# Reading an antibody interface on NusA

The binder covers a mostly helical surface of NusA, a probable transcription termination protein from Halococcus morrhuae. One helix near the start of the chain displays charged side chains among small hydrophobic patches, while a second helix and its adjoining loop complete the site.

Target sequence: MRVTLSDTALRHIALFEDVTGASAVDCLVDDDRVCFLVATGEMSDAIGPDGTTVEQVEERLDKRVSLVENADTAELFVANALAPAVVHNVTISENASTVAYAEVDRADTGVAIGRDGETIETARRLAERQFDIDDIELA

The binder is an antibody Fv, made of heavy chain (HC) and light chain (LC) variable domains.

Starting sequences: VH: EVQLVQSGAEVKKPGSSVKVSCKASGYTFSRYNIGWVRQAPGQGLEWMGIIIPILGRTQYAQKFQGRVTITADESTTTAYMELSGLTSDDTAVYYCAREYYGSGFDYWGQGTTVTVSS VL: EIVLTQSPDFQSVTPKEKVTITCRASQRIGTYLHWYQQKPDQPPKLLIMYADYSISGVPSRFSGSGSGTDFTLTINGLEAEDAGTYYCQQSYEYPYTFGPGTKVDIK

Computed backbone of the complex, before any changes:
């Protein structure tokens, strides 16, 4: 495990794994929402038939839940974190800071940002934690 | 088989301290947390605190903050609870119990009776 | 901290009848609620975790339900060996807390 998990994150991961059978490698906890970074290849187990498994997790946590699939490379990871927005390309620039430039389909810019900026904010937090990326910019 | 075996009964004077041990066996000690729960005669269960080995952290109920110290020794697979500044209100049975991150306490020690009297 | 209340405090029940025990939390706790049985002079025993997940070896007459703030433990067909005190406990956040207990006697 590359990151330090809080007490609350560990409790939510334990419940997530008991309900879904999928593994989570990270967990962002906010007052009204939780984001699980799901092990590569396990998203269908986490979501379940017609989304019923992730809905059960939401009910049991009493919080909105979002899922991001883990990836081995920073570029794929950033693209996964902006899903379901279509990402054509991700370029990582390393100068004074490390910035990911995500080339998002023009029709999907709003999707990549998400309601109240939640999708892009979550993507930035996960990318910083997992890959030491300082920011994500939409191109 | 999972077992938690606690140290024996103690009689203490007010103002002193008590240290109760909890020897764990039958599982990988560091993968589970050890909580401490007490029960005064005829009363309900009262959570005192927990040690979380993976995080190297403890959490205490506010009522006991400053008086309780919970520790663990992985080499002996033993957890300890020390309570200081004892009064007659601390007369109780003290239990250790195992949990996996909020899943409930699935195994309990046999309990240690601590009697505080002058 | 999260306060749990239980109802009733005490229940005397004829064998084979249904027992219902409720637990109420002072705030929403999802399903981070567990049920224990304690017999005289014994440590508590975990019966139900996460509101409705039965523990292996616990008789099927025990079941749990609820989420949020209101939870129920049901014993469907009380047996003599079920006499004891039943506690709920939350693990939603530290400090963990227990309900005050419900004593169940055989009539």
């Amino acid at each position: 495990m590359r990151v330090t998990l809080s007490d609350t994150a560990l409790r939510h991961i334990a419940l997530f794994e008991d309900v879904t059978g999928a593994s989570a490698v990270d967990c962002l906890v906010d007052d009204d929402r939780v984001c699980f970074l799901v092990a590569t290849g396990e998203m269908s187990d986490a979501i379940g038939p017609d989304g019923t498994t992730v809905e059960q997790v939401e009910e049991r946590l009493d919080k909105r839940v979002s899922l991001v699939e883990n990836a081995d490379t920073a570029e794929l990871f950033v693209a996964n974190a902006l899903a379901p927005a279509v990402v054509h390309n991700v370029t990582i620039s390393e100068n004074a800071s490390t910035v990911a430039y995500a080339e998002v389909d023009r029709a999907d810019t709003g999707v990549a940002i998400g309601r109240d900026g939640e999708t892009i904010e979550t993507a930035r937090r996960l990318a910083e934690r997992q890959f030491d990326i300082d920011d994500i910019e939409l191109a | 088989e999972v077992q938690l075996v606690q140290s024996g009964a103690e009689v203490k004077k007010p103002g002193s301290s008590v240290k109760v041990s909890c020897k764990a066996s039958g599982y990988t000690f560091s993968r589970y947390n050890i909580g401490w729960v007490r029960q005064a005669p005829g009363q309900g269960l009262e959570w005192m605190g927990i040690i979380i080995p993976i995080l190297g952290r403890t959490q205490y109920a506010q009522k006991f903050q400053g008086r309780v110290t919970i520790t663990a020794d992985e080499s002996t697979t033993t957890a300890y609870m020390e309570l200081s500044g004892l009064t007659s209100d601390d007369t109780a049975v003290y239990y250790c119990a195992r949990e996996y991150y909020g899943s409930g306490f699935d195994y309990w020690g046999q309990g240690t009776t601590v009697t505080v009297s002058s | 901290e999260i306060v749990l209340t239980q109802s009733p405090d005490f229940q005397s029940v004829t064998p084979k009848e249904k027992v219902t025990i409720t637990c109420r939390a002072s705030q929403r706790i999802g399903t981070y609620l567990h049920w224990y049985q304690q017999k005289p002079d014994q440590p508590p025993k975990l019966l139900i975790m996460y509101a409705d997940y039965s523990i292996s070896g616990v008789p099927s007459r025990f079941s749990g339900s609820g989420s949020g703030t209101d939870f129920t433990l049901t014993i469907n067909g009380l047996e003599a060996e079920d006499a004891g005190t039943y506690y709920c406990q939350q693990s939603y956040e530290y400090p963990y807390t227990f309900g005050p207990g419900t004593k169940v006697d055989i009539k």

All structures and outcomes here come from computer predictions, and none is measured. Each step is compared with the baseline, the best design so far. Numbering runs sequentially along each chain and follows no antibody scheme.

## The heavy chain and the first helix

Can I order HC I50K without worrying about losing binding? HC Ile50, in CDR-H2, has no steady contact with the target.

No, predicted binding drops sharply. No reliable bound arrangement emerges, so there are no new contacts to read. Target Asp7 is nearby, but burying a charged lysine may cost more than that pairing could repay.

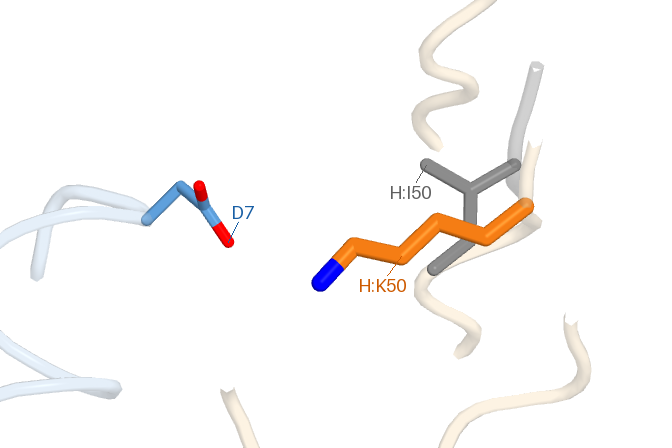
HC I50K beside target Asp7, with the old side chain gray, the new one orange and the target blue. Only one of the repeated predictions is pictured each time, with dashes for its possible hydrogen bonds; the description keeps to bonds found in a majority of the models.

Does HC Y101L strengthen or weaken the complex? HC Tyr101, in CDR-H3, rests against target Leu10 and Arg11.

It greatly weakens the modelled complex, and the antibody can no longer be placed with confidence. The shorter, branched leucine may be unable to span this stretch of helix.

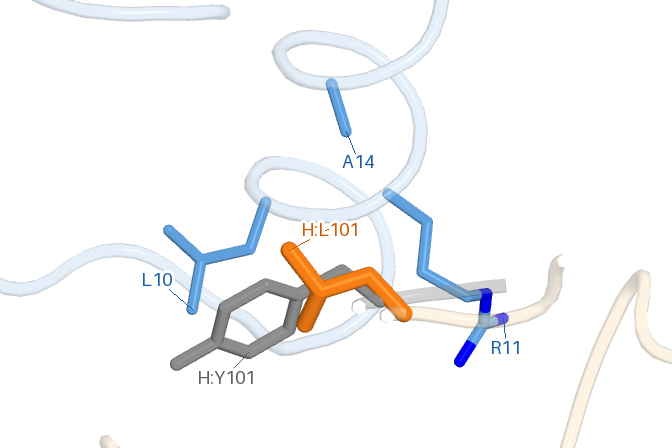
HC Y101L with target Leu10, Arg11 and Ala14.

Would you say HC Y101R raises binding? It replaces the same ring against target Leu10 and Arg11.

It doesn't; predicted binding is flat, and the baseline stays. HC Arg101 covers both residues and reaches target Ala14, suggesting that length matters more here than aromaticity. Elsewhere, contacts with target Asp7 are traded, and LC Tyr32 loses a hydrogen bond to the target Arg11 backbone.

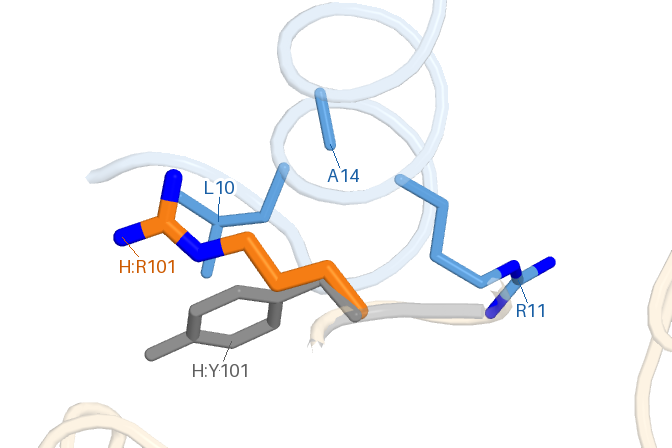
HC Y101R with target Leu10, Arg11 and Ala14.

Which word fits the binding of HC I50Y, stronger or weaker? This step returns to the isoleucine that lacks a steady target contact.

Much stronger, by prediction, and it becomes the baseline. HC Tyr50 hydrogen-bonds to target Asp7, probably because its rigid ring carries an uncharged donor within reach of the carboxylate. HC Arg57 gains a hydrogen bond to the target Leu5 backbone, and LC Tyr94 gains one to target Arg11, although some HC packing on target Leu10 and Arg11 is lost.

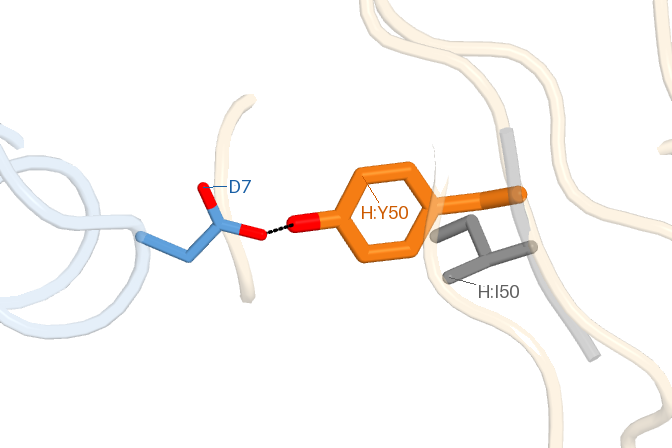
HC I50Y with target Asp7.

Does the HC L55I variant hold onto the target as well as before? In the baseline, HC Leu55 of CDR-H2 only grazes target Leu10.

No, it is expected to hold on less well. HC Ile55 makes no lasting contact, and LC Tyr96 stops packing against target Arg11. Branching closer to the backbone may shift the loop and alter how the antibody sits.

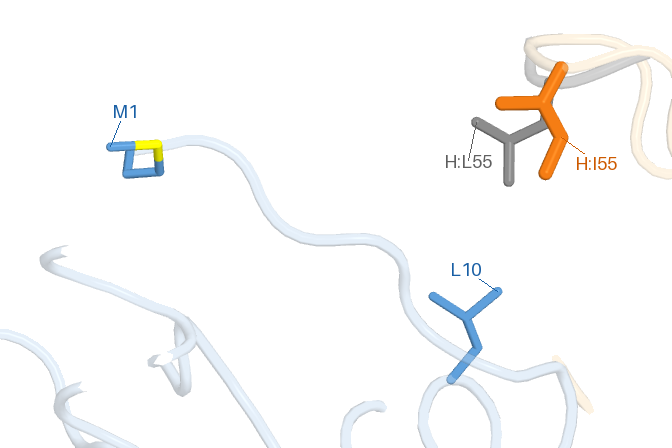
HC L55I with target Met1 and Leu10.

## CDR-L3 around target Arg11

Does LC S91N reduce affinity? LC Ser91 hydrogen-bonds to target Arg11 through its own backbone.

Yes, predicted affinity falls steeply, and no convincing complex forms. Asparagine has the same backbone atoms to offer, so its larger side chain may crowd the loop out of position.

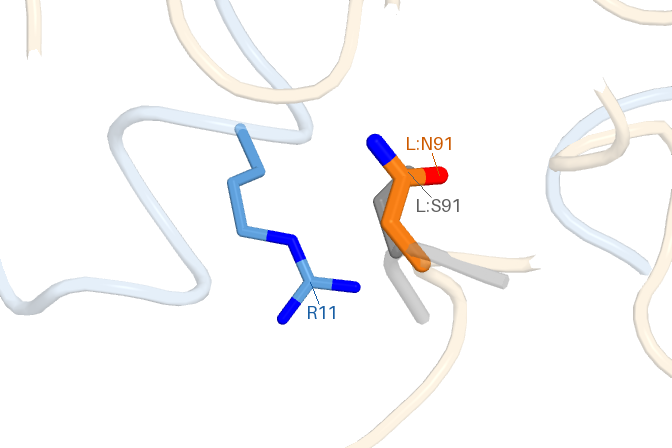
LC S91N with target Arg11.

Can I order LC S91G without risking binding? It removes the side chain of the serine whose backbone holds target Arg11.

No, computed binding drops a long way, again without a dependable placement. Glycine may leave the loop too flexible. Since larger and smaller residues both fare badly, serine seems to fit this position closely.

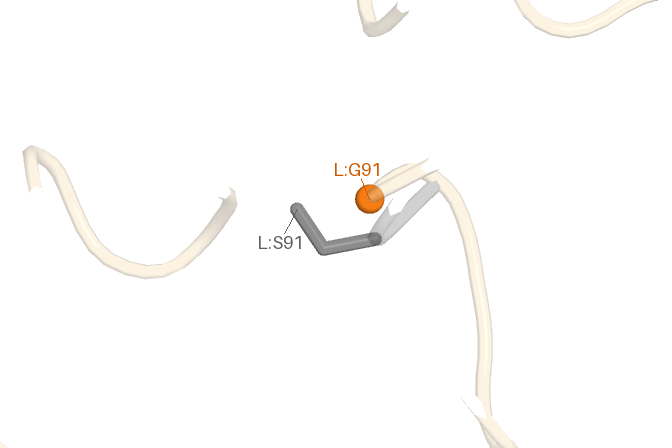
LC S91G, with no target residue near enough to be drawn.

Does LC Y96W strengthen or weaken the complex? LC Tyr96 lies against target Arg11.

It weakens the predicted complex severely. LC Trp96 only brushes target Arg11. Despite new contacts elsewhere, HC Tyr50 and Arg57 lose their hydrogen bonds to target Asp7 and Leu5, respectively. Among these neighbors, the larger ring may push the target out of register.

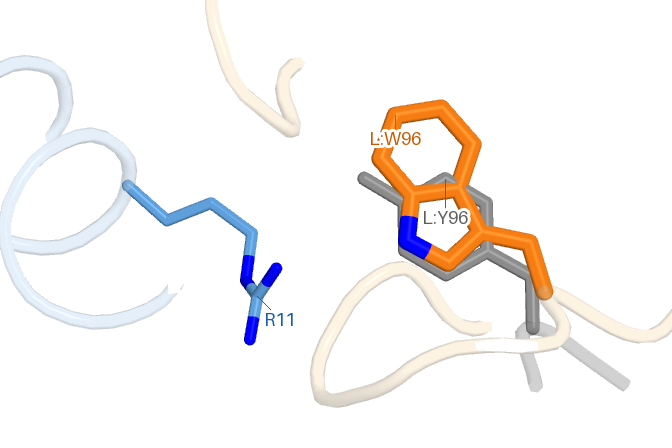
LC Y96W with target Arg11.

## CDR-L1 and the second helix

Would you say LC T31S raises binding? LC Thr31 packs against target Arg60 and hydrogen-bonds to its backbone through both backbone and side chain.

It does, slightly, in the prediction, and the replacement joins the baseline. LC Ser31 keeps the packing and the bond between backbones but loses the side-chain bond. These contacts do not explain the small gain.

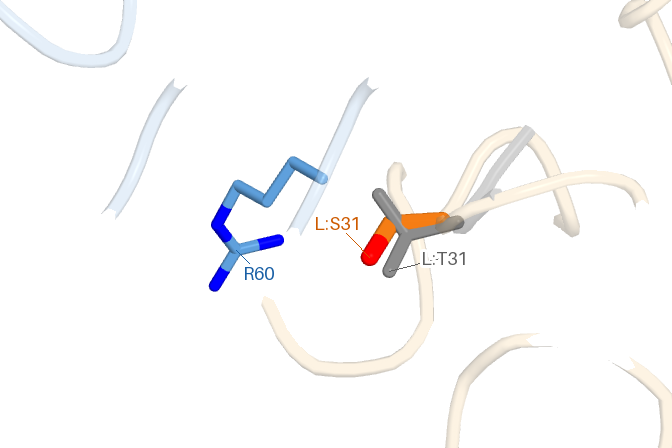
LC T31S with target Arg60.

## Both chains along the first helix

Is binding stronger or weaker with HC R57Q + LC Y94W? HC Arg57, in CDR-H2, forms a salt bridge with target Asp7 and a hydrogen bond to the target Leu5 backbone. LC Tyr94, in CDR-L3, touches target Asp7 and Arg11 and hydrogen-bonds to the latter.

Neither; predicted binding is about equal, and the baseline stays. HC Gln57 has no steady contact, and HC Gln59 loses its bond to target Asp7. However, LC Trp94 packs against that aspartate and hydrogen-bonds to it, and CDR-H2 adds packing. Gains and losses may cancel.

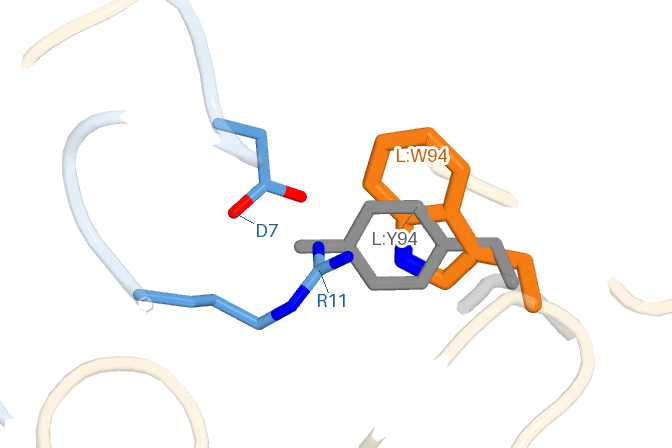
LC Y94W with target Asp7 and Arg11.

Does the LC M49K + LC Y94T variant hold on as well as before? LC Met49, a framework residue, skims target Asp18, while LC Tyr94 contacts target Asp7 and Arg11.

Yes, and it is predicted to hold on better, so both replacements enter the baseline. LC Lys49 forms a salt bridge with target Asp18. LC Thr94 hardly reaches target Arg11, which gains a hydrogen bond from HC Tyr50 and packing from LC Tyr32. The charge pair and the extra room could each help, but this step cannot separate them.

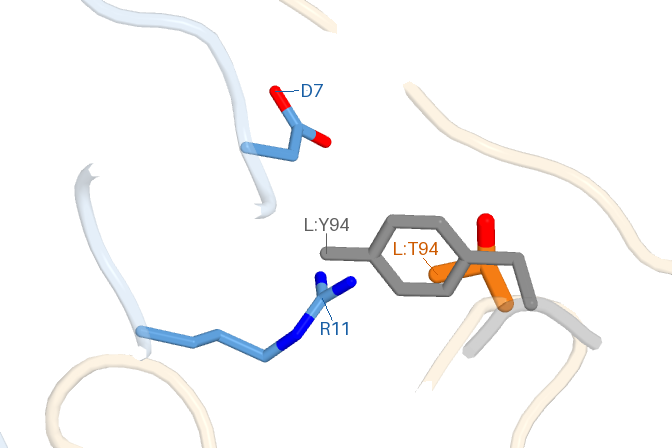
LC Y94T with target Asp7 and Arg11.

Does HC G102W + LC Y50T reduce affinity? HC Gly102, in CDR-H3, makes only glancing contact with target Arg11. LC Tyr50, in CDR-L2, covers target Leu15 and Asp18, and its backbone hydrogen-bonds to target Arg60.

Yes, computed affinity decreases greatly, with no trustworthy bound structure. Tryptophan may clash where glycine fits, and threonine may leave target Leu15 uncovered. Either or both could be responsible.

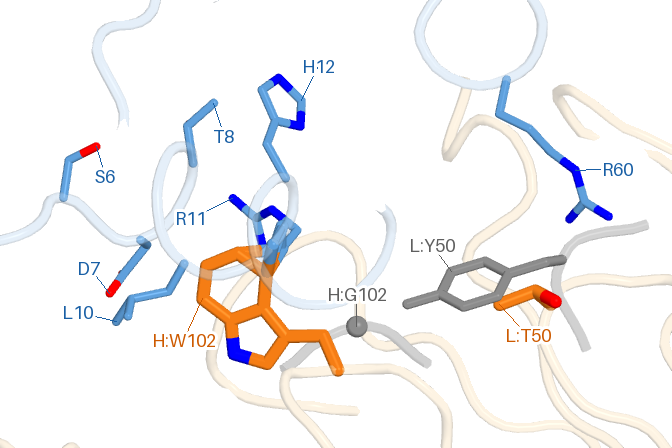
HC G102W + LC Y50T with target residues including Asp7, Arg11 and Arg60.

Can I order HC Y100N and expect to keep binding? HC Tyr100, in CDR-H3, leans on target Ala14.

Yes, predicted binding holds steady, though the baseline keeps tyrosine. HC Asn100 scarcely meets target Ala14. New packing on target Arg11 and LC hydrogen bonds to the backbone of target His12 and Leu15 may compensate.

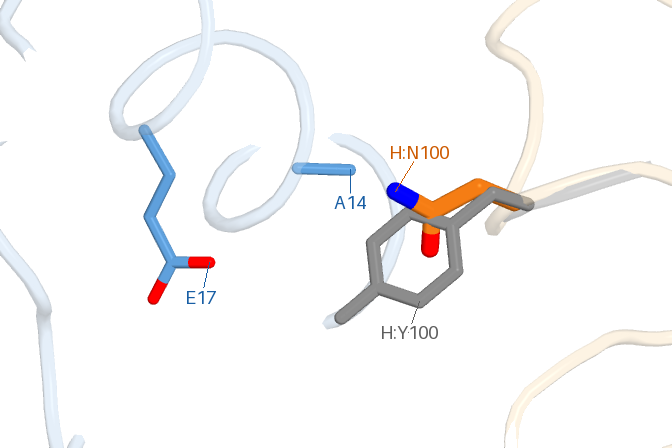
HC Y100N with target Ala14 and Glu17.

On the current baseline, does LC Y96W strengthen or weaken the complex? LC Tyr96 still rests on target Arg11.

It does neither in the prediction, and it is not kept. This time LC Trp96 preserves the packing, and HC Leu55 gains contact with target Met1. The smaller LC Thr94 may leave room for the ring, although LC positions 31 and 49 also differ from the earlier attempt.

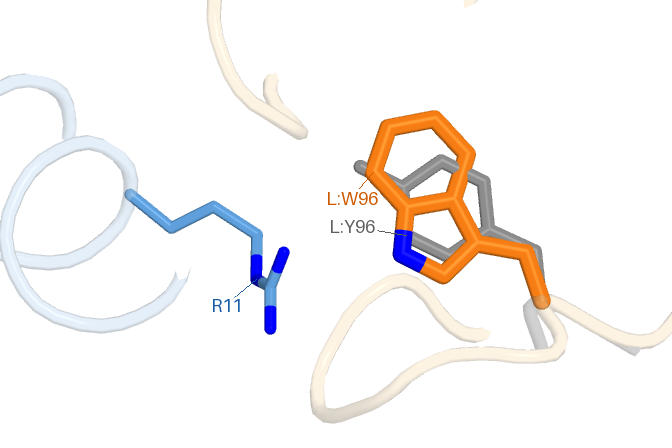
LC Y96W beside target Arg11.

## The whole interface

The best design carries HC I50Y + LC T31S + LC M49K + LC Y94T. It ranks far above the start, and its interface is predicted with confidence.

Final sequences: VH: EVQLVQSGAEVKKPGSSVKVSCKASGYTFSRYNIGWVRQAPGQGLEWMGYIIPILGRTQYAQKFQGRVTITADESTTTAYMELSGLTSDDTAVYYCAREYYGSGFDYWGQGTTVTVSS VL: EIVLTQSPDFQSVTPKEKVTITCRASQRIGSYLHWYQQKPDQPPKLLIKYADYSISGVPSRFSGSGSGTDFTLTINGLEAEDAGTYYCQQSYETPYTFGPGTKVDIK

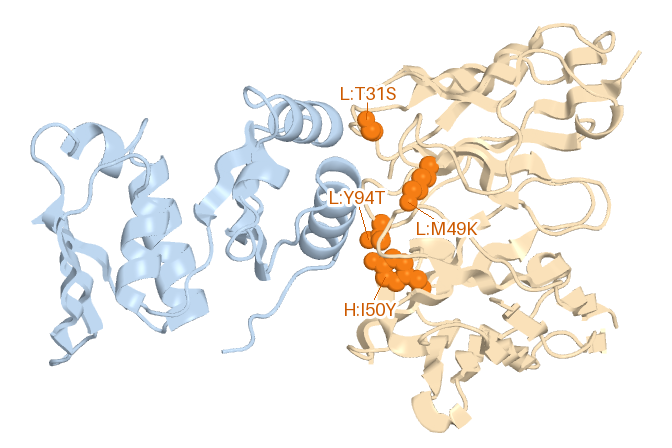
The final complex, with the target pale blue, the binder pale orange and side chains that differ from the start as orange spheres.

## What this NusA surface wants

The predictions favor hydrogen-bond donors and positive charge facing the target's aspartates. HC Tyr50, Arg57 and Gln59 surround target Asp7, LC Lys49 pairs with target Asp18, and LC Arg28 pairs with target Asp62.

The target's arginines take backbone bonds and aromatic cover. Target Arg11 meets the backbones of LC Ser91 and Tyr92, the rings of LC Tyr32 and Tyr96, and the hydroxyl of HC Tyr50. Target Arg60 meets LC Ser31, Tyr50 and Tyr53, with LC Asp52 balancing its charge. Over target Leu10, HC position 101 favors a long side chain, either tyrosine or arginine.

The predictions disfavor lysine at HC 50, isoleucine at HC 55, leucine at HC 101, asparagine or glycine at LC 91, and the pair HC G102W + LC Y50T. Extra bulk near target Arg11 calls for caution, since its fit appears to depend on the neighboring side chains.